The target is a LuxR C-terminal-related transcriptional regulator from Klebsiella.

Target sequence: MRDLILQLSKSSIYSTKPLSFTKRETHVINMILNGYSIDEISRSLLISKKTVQSFVGIVLHKLNTTKISGIYRKKNLIIDSFARRSLHR

Starting nanobody, numbered sequentially along the chain: QVQLQESGGGLVQAGGSLRLSCAASGNVSGILVMGWYRQAPGKERELVASIFSPGDTDYADSVKGRFTISRDNAKNTVYLQMNSLKPEDTAVYYCAATRISRGGGFINFLKPTTYWGQGTQVTVSS

Here is the predicted structure of the unmutated complex.
Amino acid sequence: MRDLILQLSKSSIYSTKPLSFTKRETHVINMILNGYSIDEISRSLLISKKTVQSFVGIVLHKLNTTKISGIYRKKNLIIDSFARRSLHR
Amino acid sequence: QVQLQESGGGLVQAGGSLRLSCAASGNVSGILVMGWYRQAPGKERELVASIFSPGDTDYADSVKGRFTISRDNAKNTVYLQMNSLKPEDTAVYYCAATRISRGGGFINFLKPTTYWGQGTQVTVSS
């Protein structure tokens, strides 16, 4: 599973960097996948809407997509990235 | 449940300084982020500053360079150092903390809950 994620990130024509997310990016992604709005994320993580939009932009860039719908399409790739970390504690 | 206790508010002259403190108690494991909001009379509550960890902070543009947020994890306490205070900083300041726990959702879904203090008045006179 980790190897598949690395292969997908390397094959992207929009990004040459390995797929990885910071802890704060991870929380933003998780809230998006759970259907939270930008407003709800802003209030829950105690950050401005501008900052949330900046993190969304970073995540979209890392996933080589231009729309939030691309985050949902790549959901399994993102979840697999996080699941490996949980197994290691 | 998380309880938040603010202290350090008061009256200060323009150009002066104050330090706000907020201590968290109760079920404090899983507190992800702590921060400060403020609300002036007749205005909406706005984010002032928040902190996830040292160096991982967010500030309102209006306070950047004048206010510094910090956190003592051993005491579950967040501080707001407010320097170069201006009359427009006059507001009730509220401490906030977001705790994460597993929600009712499926894999990797964390449910955040945000707790608020009762507020402390900061008044900056000219």

All structures and binding effects described here are computed predictions, and none has been measured.

## Round 1

Phe109→Gln, in the binder's CDR3 loop, is predicted to be neutral. The phenylalanine rests against target Asn34, which glutamine only grazes, and the backbone of binder Thr57 gains a hydrogen bond to target Arg24. The ring appears dispensable, and the starting design remains the running best.

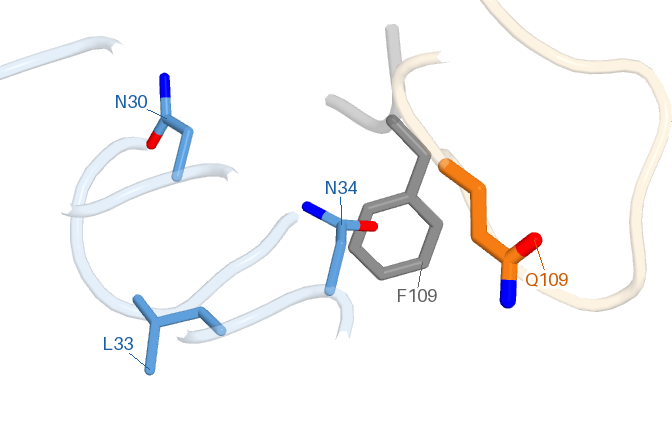
Phe109→Gln near target Asn30, Leu33 and Asn34, with the old side chain gray, the new one orange and target residues blue. These views use one predicted model apiece and draw its polar contacts as dashes; the discussion ignores those that don't recur across predictions.

## Round 2

With Asp56→Phe/Ala96→Met/Asn108→Leu, predicted binding is much weaker, and the edits are dropped. The variant cannot be placed reliably on the target. Phenylalanine cannot keep the salt bridge from CDR2's Asp56 to target Arg24, and methionine may crowd target Leu46, where CDR3's small Ala96 sits.

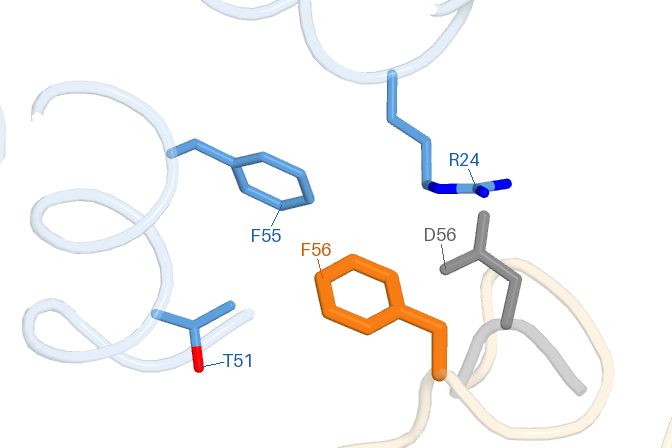
Asp56→Phe beside target Arg24, Thr51 and Phe55.

## Round 3

Leu32→Ser/Ser50→Ile/Pro112→Leu is predicted to impair binding severely and is discarded. No dependable pose emerges. In the running best, CDR1's Leu32 meets target His27, CDR2's Ser50 hydrogen-bonds to the backbone of target Leu46, and CDR3's Pro112 lies against target Tyr36 and Ser44. Disturbing any of these could be responsible.

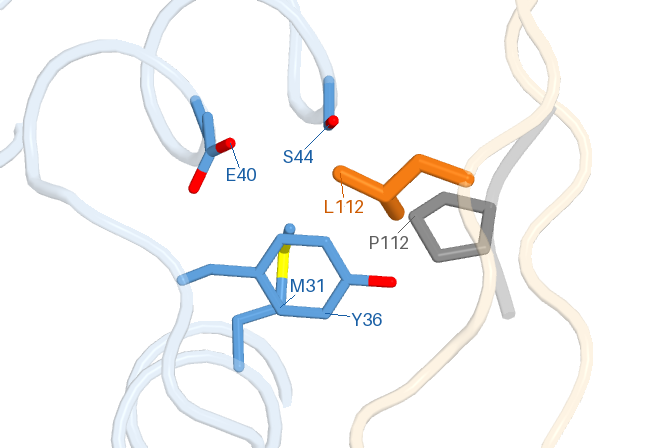
Pro112→Leu, overlaid on the earlier pose, near target Met31, Tyr36 and Ser44.

## Round 4

For Asn108→Leu alone, predicted affinity is higher, making this the running best. Asparagine only brushes target Asn30 and Asn34, whereas leucine settles against target Asn30 and Phe82. A nonpolar side chain plausibly suits that aromatic surface better. Round 2's loss therefore probably came from its other edits.

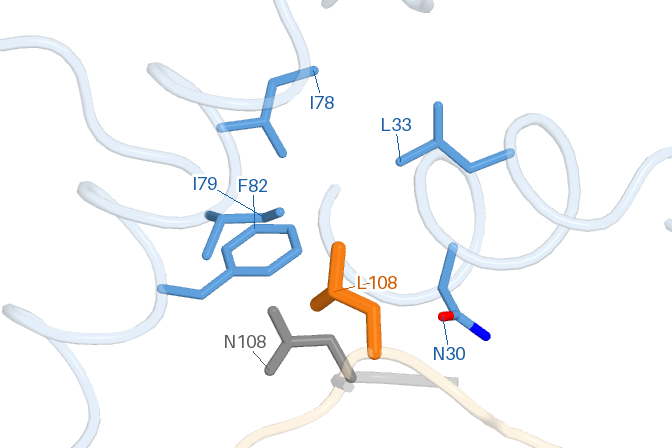
Asn108→Leu among target Asn30, Leu33, Ile79 and Phe82.

## Round 5

The CDR3 combination Leu108→Ile/Phe109→Asn/Leu110→Tyr is predicted to improve binding and is carried forward. Where Leu110 skims the surface, tyrosine hydrogen-bonds to target His27 and lies along Asn30 and Met31. Binder Ile108 has no lasting contact, and Asn109 stays peripheral.

Nearby, binder Phe106 gains a backbone hydrogen bond to target Asn30 and contact with Phe82, while binder Ile107 reaches target Leu33. The loop seems to resettle as a whole, so no single edit earns the credit.

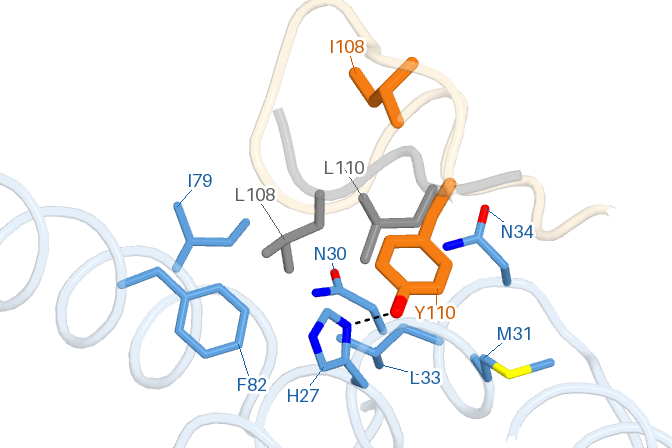
Leu110→Tyr and Leu108→Ile near target His27, Asn30, Met31 and Phe82.

## Round 6

Tyr110→Val is predicted to be deleterious, so tyrosine stays. The shorter valine still touches target Asn30 but gives up His27 and Met31, and binder Phe106 loses its hydrogen bond to Asn30. New backbone hydrogen bonds, from binder Val110 to target Tyr36 and binder Ile108 to target Asn34, apparently do not compensate in this version of the loop.

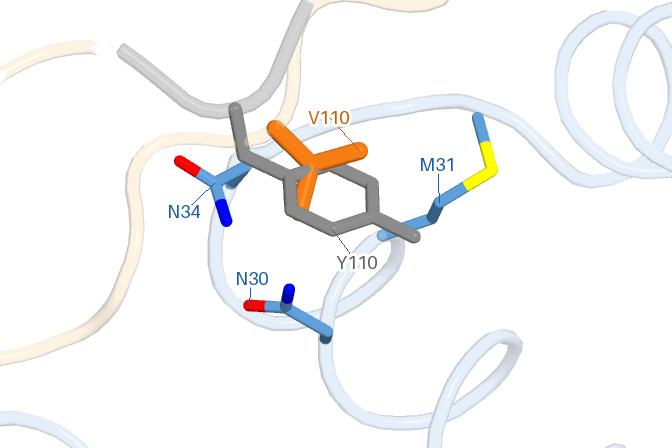
Tyr110→Val near target Asn30, Met31 and Asn34, with the old binder overlaid on the new pose.

## Round 7

Predicted affinity is far lower with Val33→Arg/Asp56→Glu/Pro112→Ala, and none is kept. The binder's position becomes uncertain. CDR1's Val33 nestles against target Leu45 and Leu46, a greasy spot likely to disfavor a long, charged arginine. Lengthening the acid that pairs with target Arg24, or losing the proline ring, could also matter.

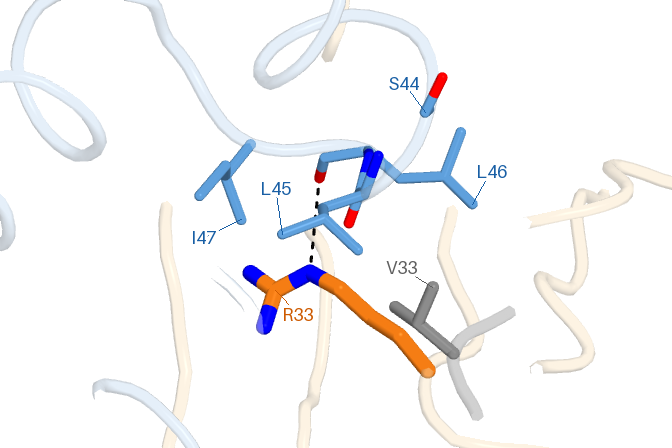
Val33→Arg beside target Ser44, Leu45, Leu46 and Ile47.

## Round 8

Leu32→His/Phe52→Gln/Tyr110→His gives weaker predicted binding, leaving the running best unchanged. Binder His32 hydrogen-bonds to target His27, and CDR2's Gln52 to target Arg24. However, the contact between the Phe52 ring and target Leu45 disappears, and binder His110 keeps none of tyrosine's steady contacts. The added polar bonds seem a poor trade for the lost packing.

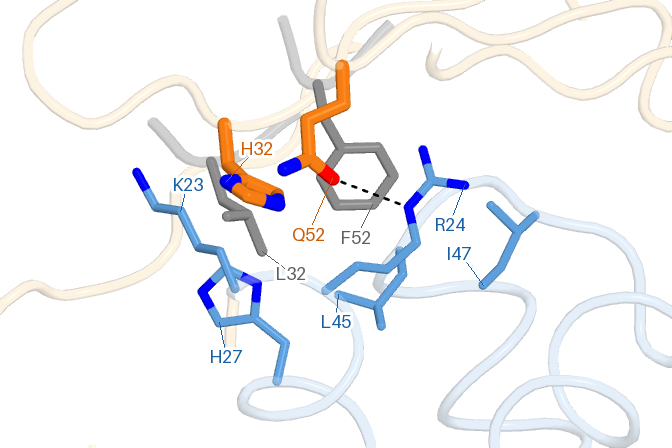
Phe52→Gln and Leu32→His near target Lys23, Arg24, His27 and Leu45.

## Round 9

Leu32→Phe/Ser50→Asp/Ala96→Arg is predicted to be strongly deleterious and is set aside. Without a trustworthy pose, the cause can only be inferred. Binder Ser50 and Ala96 both touch target Leu46, so the replacements would put charges against a hydrophobic side chain. Phenylalanine also adds bulk beside target His27.

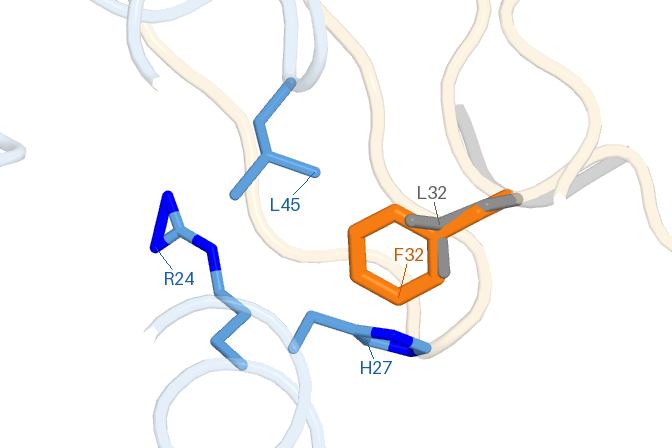
Leu32→Phe, overlaid on the earlier pose, near target Arg24, His27 and Leu45.

## Round 10

Under Phe106→Ile/Tyr110→Trp/Pro112→Asp, predicted binding is far weaker, and the running best stands. Binder Phe106 spans target Phe82, Ala83 and Ser86, while isoleucine merely grazes Ala83. Binder Trp110 covers a broad surface but lacks tyrosine's hydrogen bond to target His27. Binder Asp112 hydrogen-bonds to target Tyr36 and Ser44 but leaves Met31. Lost nonpolar contact and a partly buried charge may outweigh the gains.

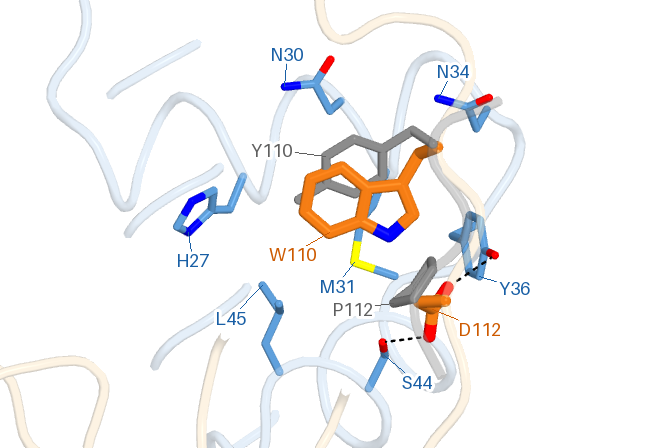
Tyr110→Trp and Pro112→Asp near target His27, Met31, Tyr36 and Ser44.

## Round 11

Pro54→Asp/Asp58→Asn/Ile108→Leu/Tyr110→Val raises predicted affinity and becomes the running best. In CDR2, Pro54 has no steady partner, but aspartate forms a salt bridge with target Arg24. Binder Asn58 retains contact with target Ile47 while giving up hydrogen bonds to Ser48 and Thr51.

In CDR3, Leu108 fits against target Ile79 and Phe82, and its backbone hydrogen-bonds to Asn34. Val110 keeps only target Asn30. Since that same valine edit lowered predicted affinity in round 6, its companions probably offset the cost or change what the loop needs.

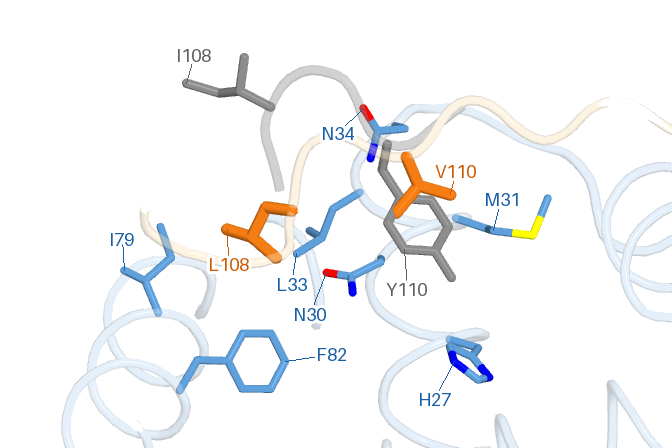
Tyr110→Val and Ile108→Leu near target His27, Asn30, Asn34, Ile79 and Phe82.

## Round 12

Val33→Ala/Met34→Ile/Arg102→Tyr/Pro112→Ile is predicted to impair binding greatly and goes no further. The model finds no convincing arrangement. Binder Met34 and Arg102 contribute little direct contact, so suspicion falls on shrinking Val33 beside target Leu45 and Leu46, or on replacing the rigid proline beside target Met31, Tyr36 and Ser44.

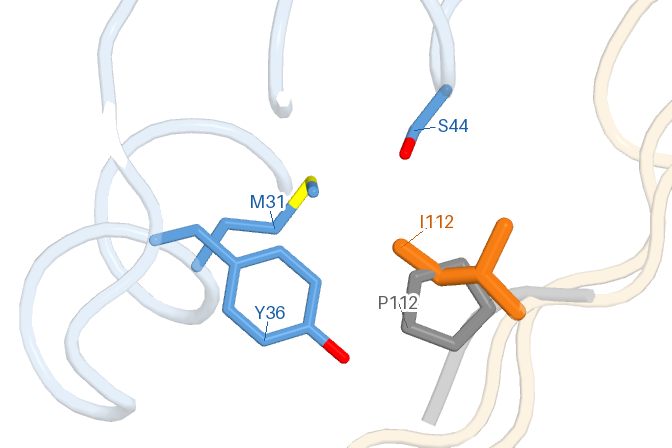
Pro112→Ile beside target Met31, Tyr36 and Ser44.

## Round 13

For Ala96→Phe/Arg102→Lys/Leu108→Tyr/Val110→Asp, predicted affinity is much lower, and the set is rejected. The complex has no reliable geometry to inspect. Large rings may fit poorly where binder Ala96 meets target Leu46 and where binder Leu108 meets target Ile79 and Phe82. Aspartate also brings a charge to valine's place beside target Asn30.

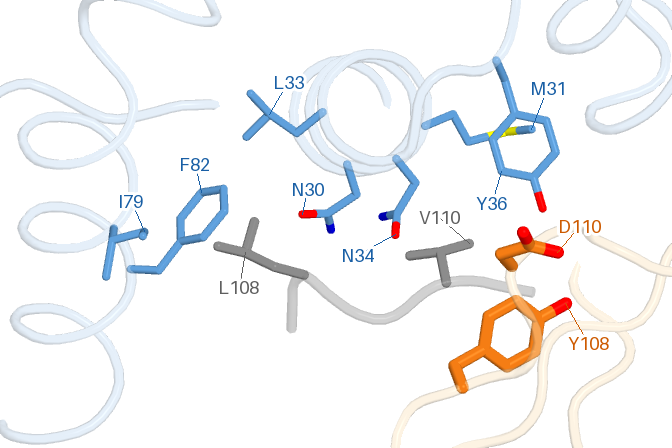
Val110→Asp and Leu108→Tyr, overlaid on the earlier pose, near target Asn30, Asn34, Ile79 and Phe82.

## Round 14

Predicted binding is weaker with Leu32→Phe/Asp56→Phe/Asn109→Ile/Val110→Ile, so these are not adopted. Binder Phe32 spreads from target His27 onto Lys23, Arg24 and Leu45, binder Ile110 adds target Met31, and Ile109 remains marginal. Binder Phe56 touches target Arg24 and Phe55 but forfeits the salt bridge, a plausible cost.

Because a pose survives with Phe32 and Phe56, the edits at binder positions 50 and 96 look more suspect in rounds 2 and 9.

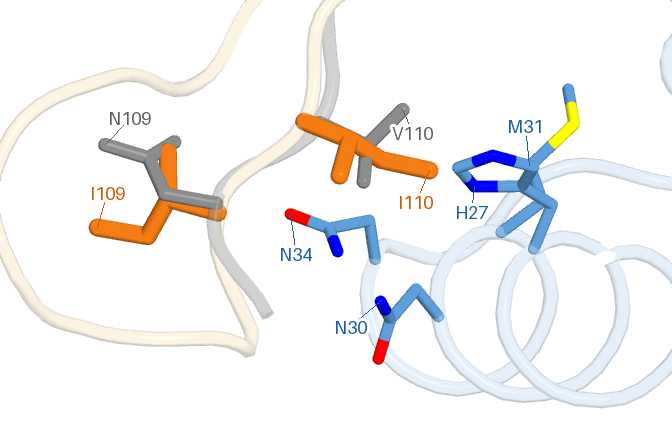
Val110→Ile and Asn109→Ile near target His27, Asn30, Met31 and Asn34.

## Round 15

Val33→Leu/Ser50→Tyr/Leu108→His is predicted to be highly deleterious, and the running best holds. No clear binding mode results. Larger side chains at binder positions 33 and 50 may leave too little room for target Leu46. Histidine would also put a polar ring against target Ile79 and Phe82.

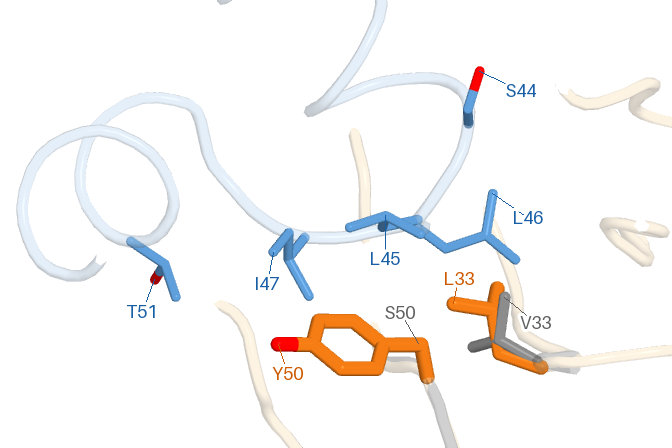
Val33→Leu and Ser50→Tyr, overlaid on the earlier pose, near target Leu45, Leu46 and Ile47.

## Round 16

With Val33→Ile/Phe52→Ile/Thr98→Val/Asn109→Ser, predicted affinity falls sharply, and the edits are left behind. The binder's placement is again unresolved. Valine lacks the hydroxyl that lets CDR3's Thr98 hydrogen-bond to the backbone of target Ser44. The isoleucines reshape the surface facing target Leu45, Leu46 and Ile47, so even modest swaps may spoil a close fit.

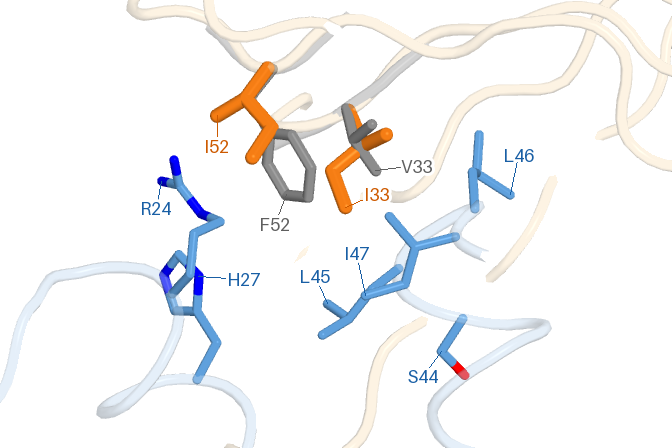
Phe52→Ile and Val33→Ile, overlaid on the earlier pose, near target Arg24, Leu45, Leu46 and Ile47.

## What this target wants

The best design overall comes from round 11 and carries Pro54→Asp/Asp58→Asn/Asn108→Leu/Phe109→Asn/Leu110→Val relative to the start. Its predicted binding is much stronger, although confidence in the modelled interface is only moderate.

Final sequence: QVQLQESGGGLVQAGGSLRLSCAASGNVSGILVMGWYRQAPGKERELVASIFSDGDTNYADSVKGRFTISRDNAKNTVYLQMNSLKPEDTAVYYCAATRISRGGGFILNVKPTTYWGQGTQVTVSS

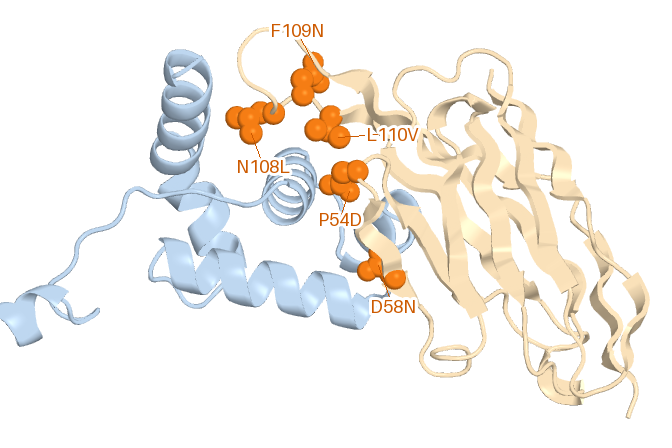
The final complex, with the target pale blue, the binder pale orange and side chains that differ from the start as orange spheres.

The predictions favor a snug, uncharged cradle for target Leu45, Leu46 and Ile47. The binder supplies it with Val33, Phe52, framework Tyr37 and Leu47, and small Ser50 and Ala96, while Ser50 and Thr98 hydrogen-bond to the target's backbone. Around that core, they favor aspartates at binder positions 54 and 56 for target Arg24, Leu32 against target His27, and Pro112 against target Met31, Tyr36 and Ser44.

Binder Phe106 and Leu108 provide nonpolar cover for the patch around target Ile79 and Phe82, and leucine at 108 is the only edit predicted to help on its own. Position 109 seems permissive, while the choice at 110 depends on the accompanying edits.

The predictions argue against adding bulk or charge around target Leu46, or trading established packing for extra hydrogen bonds. Every variant altering binder position 33, 50, 96 or 112 has far weaker predicted binding, though each carries other edits too, so the blame on any one position remains an inference.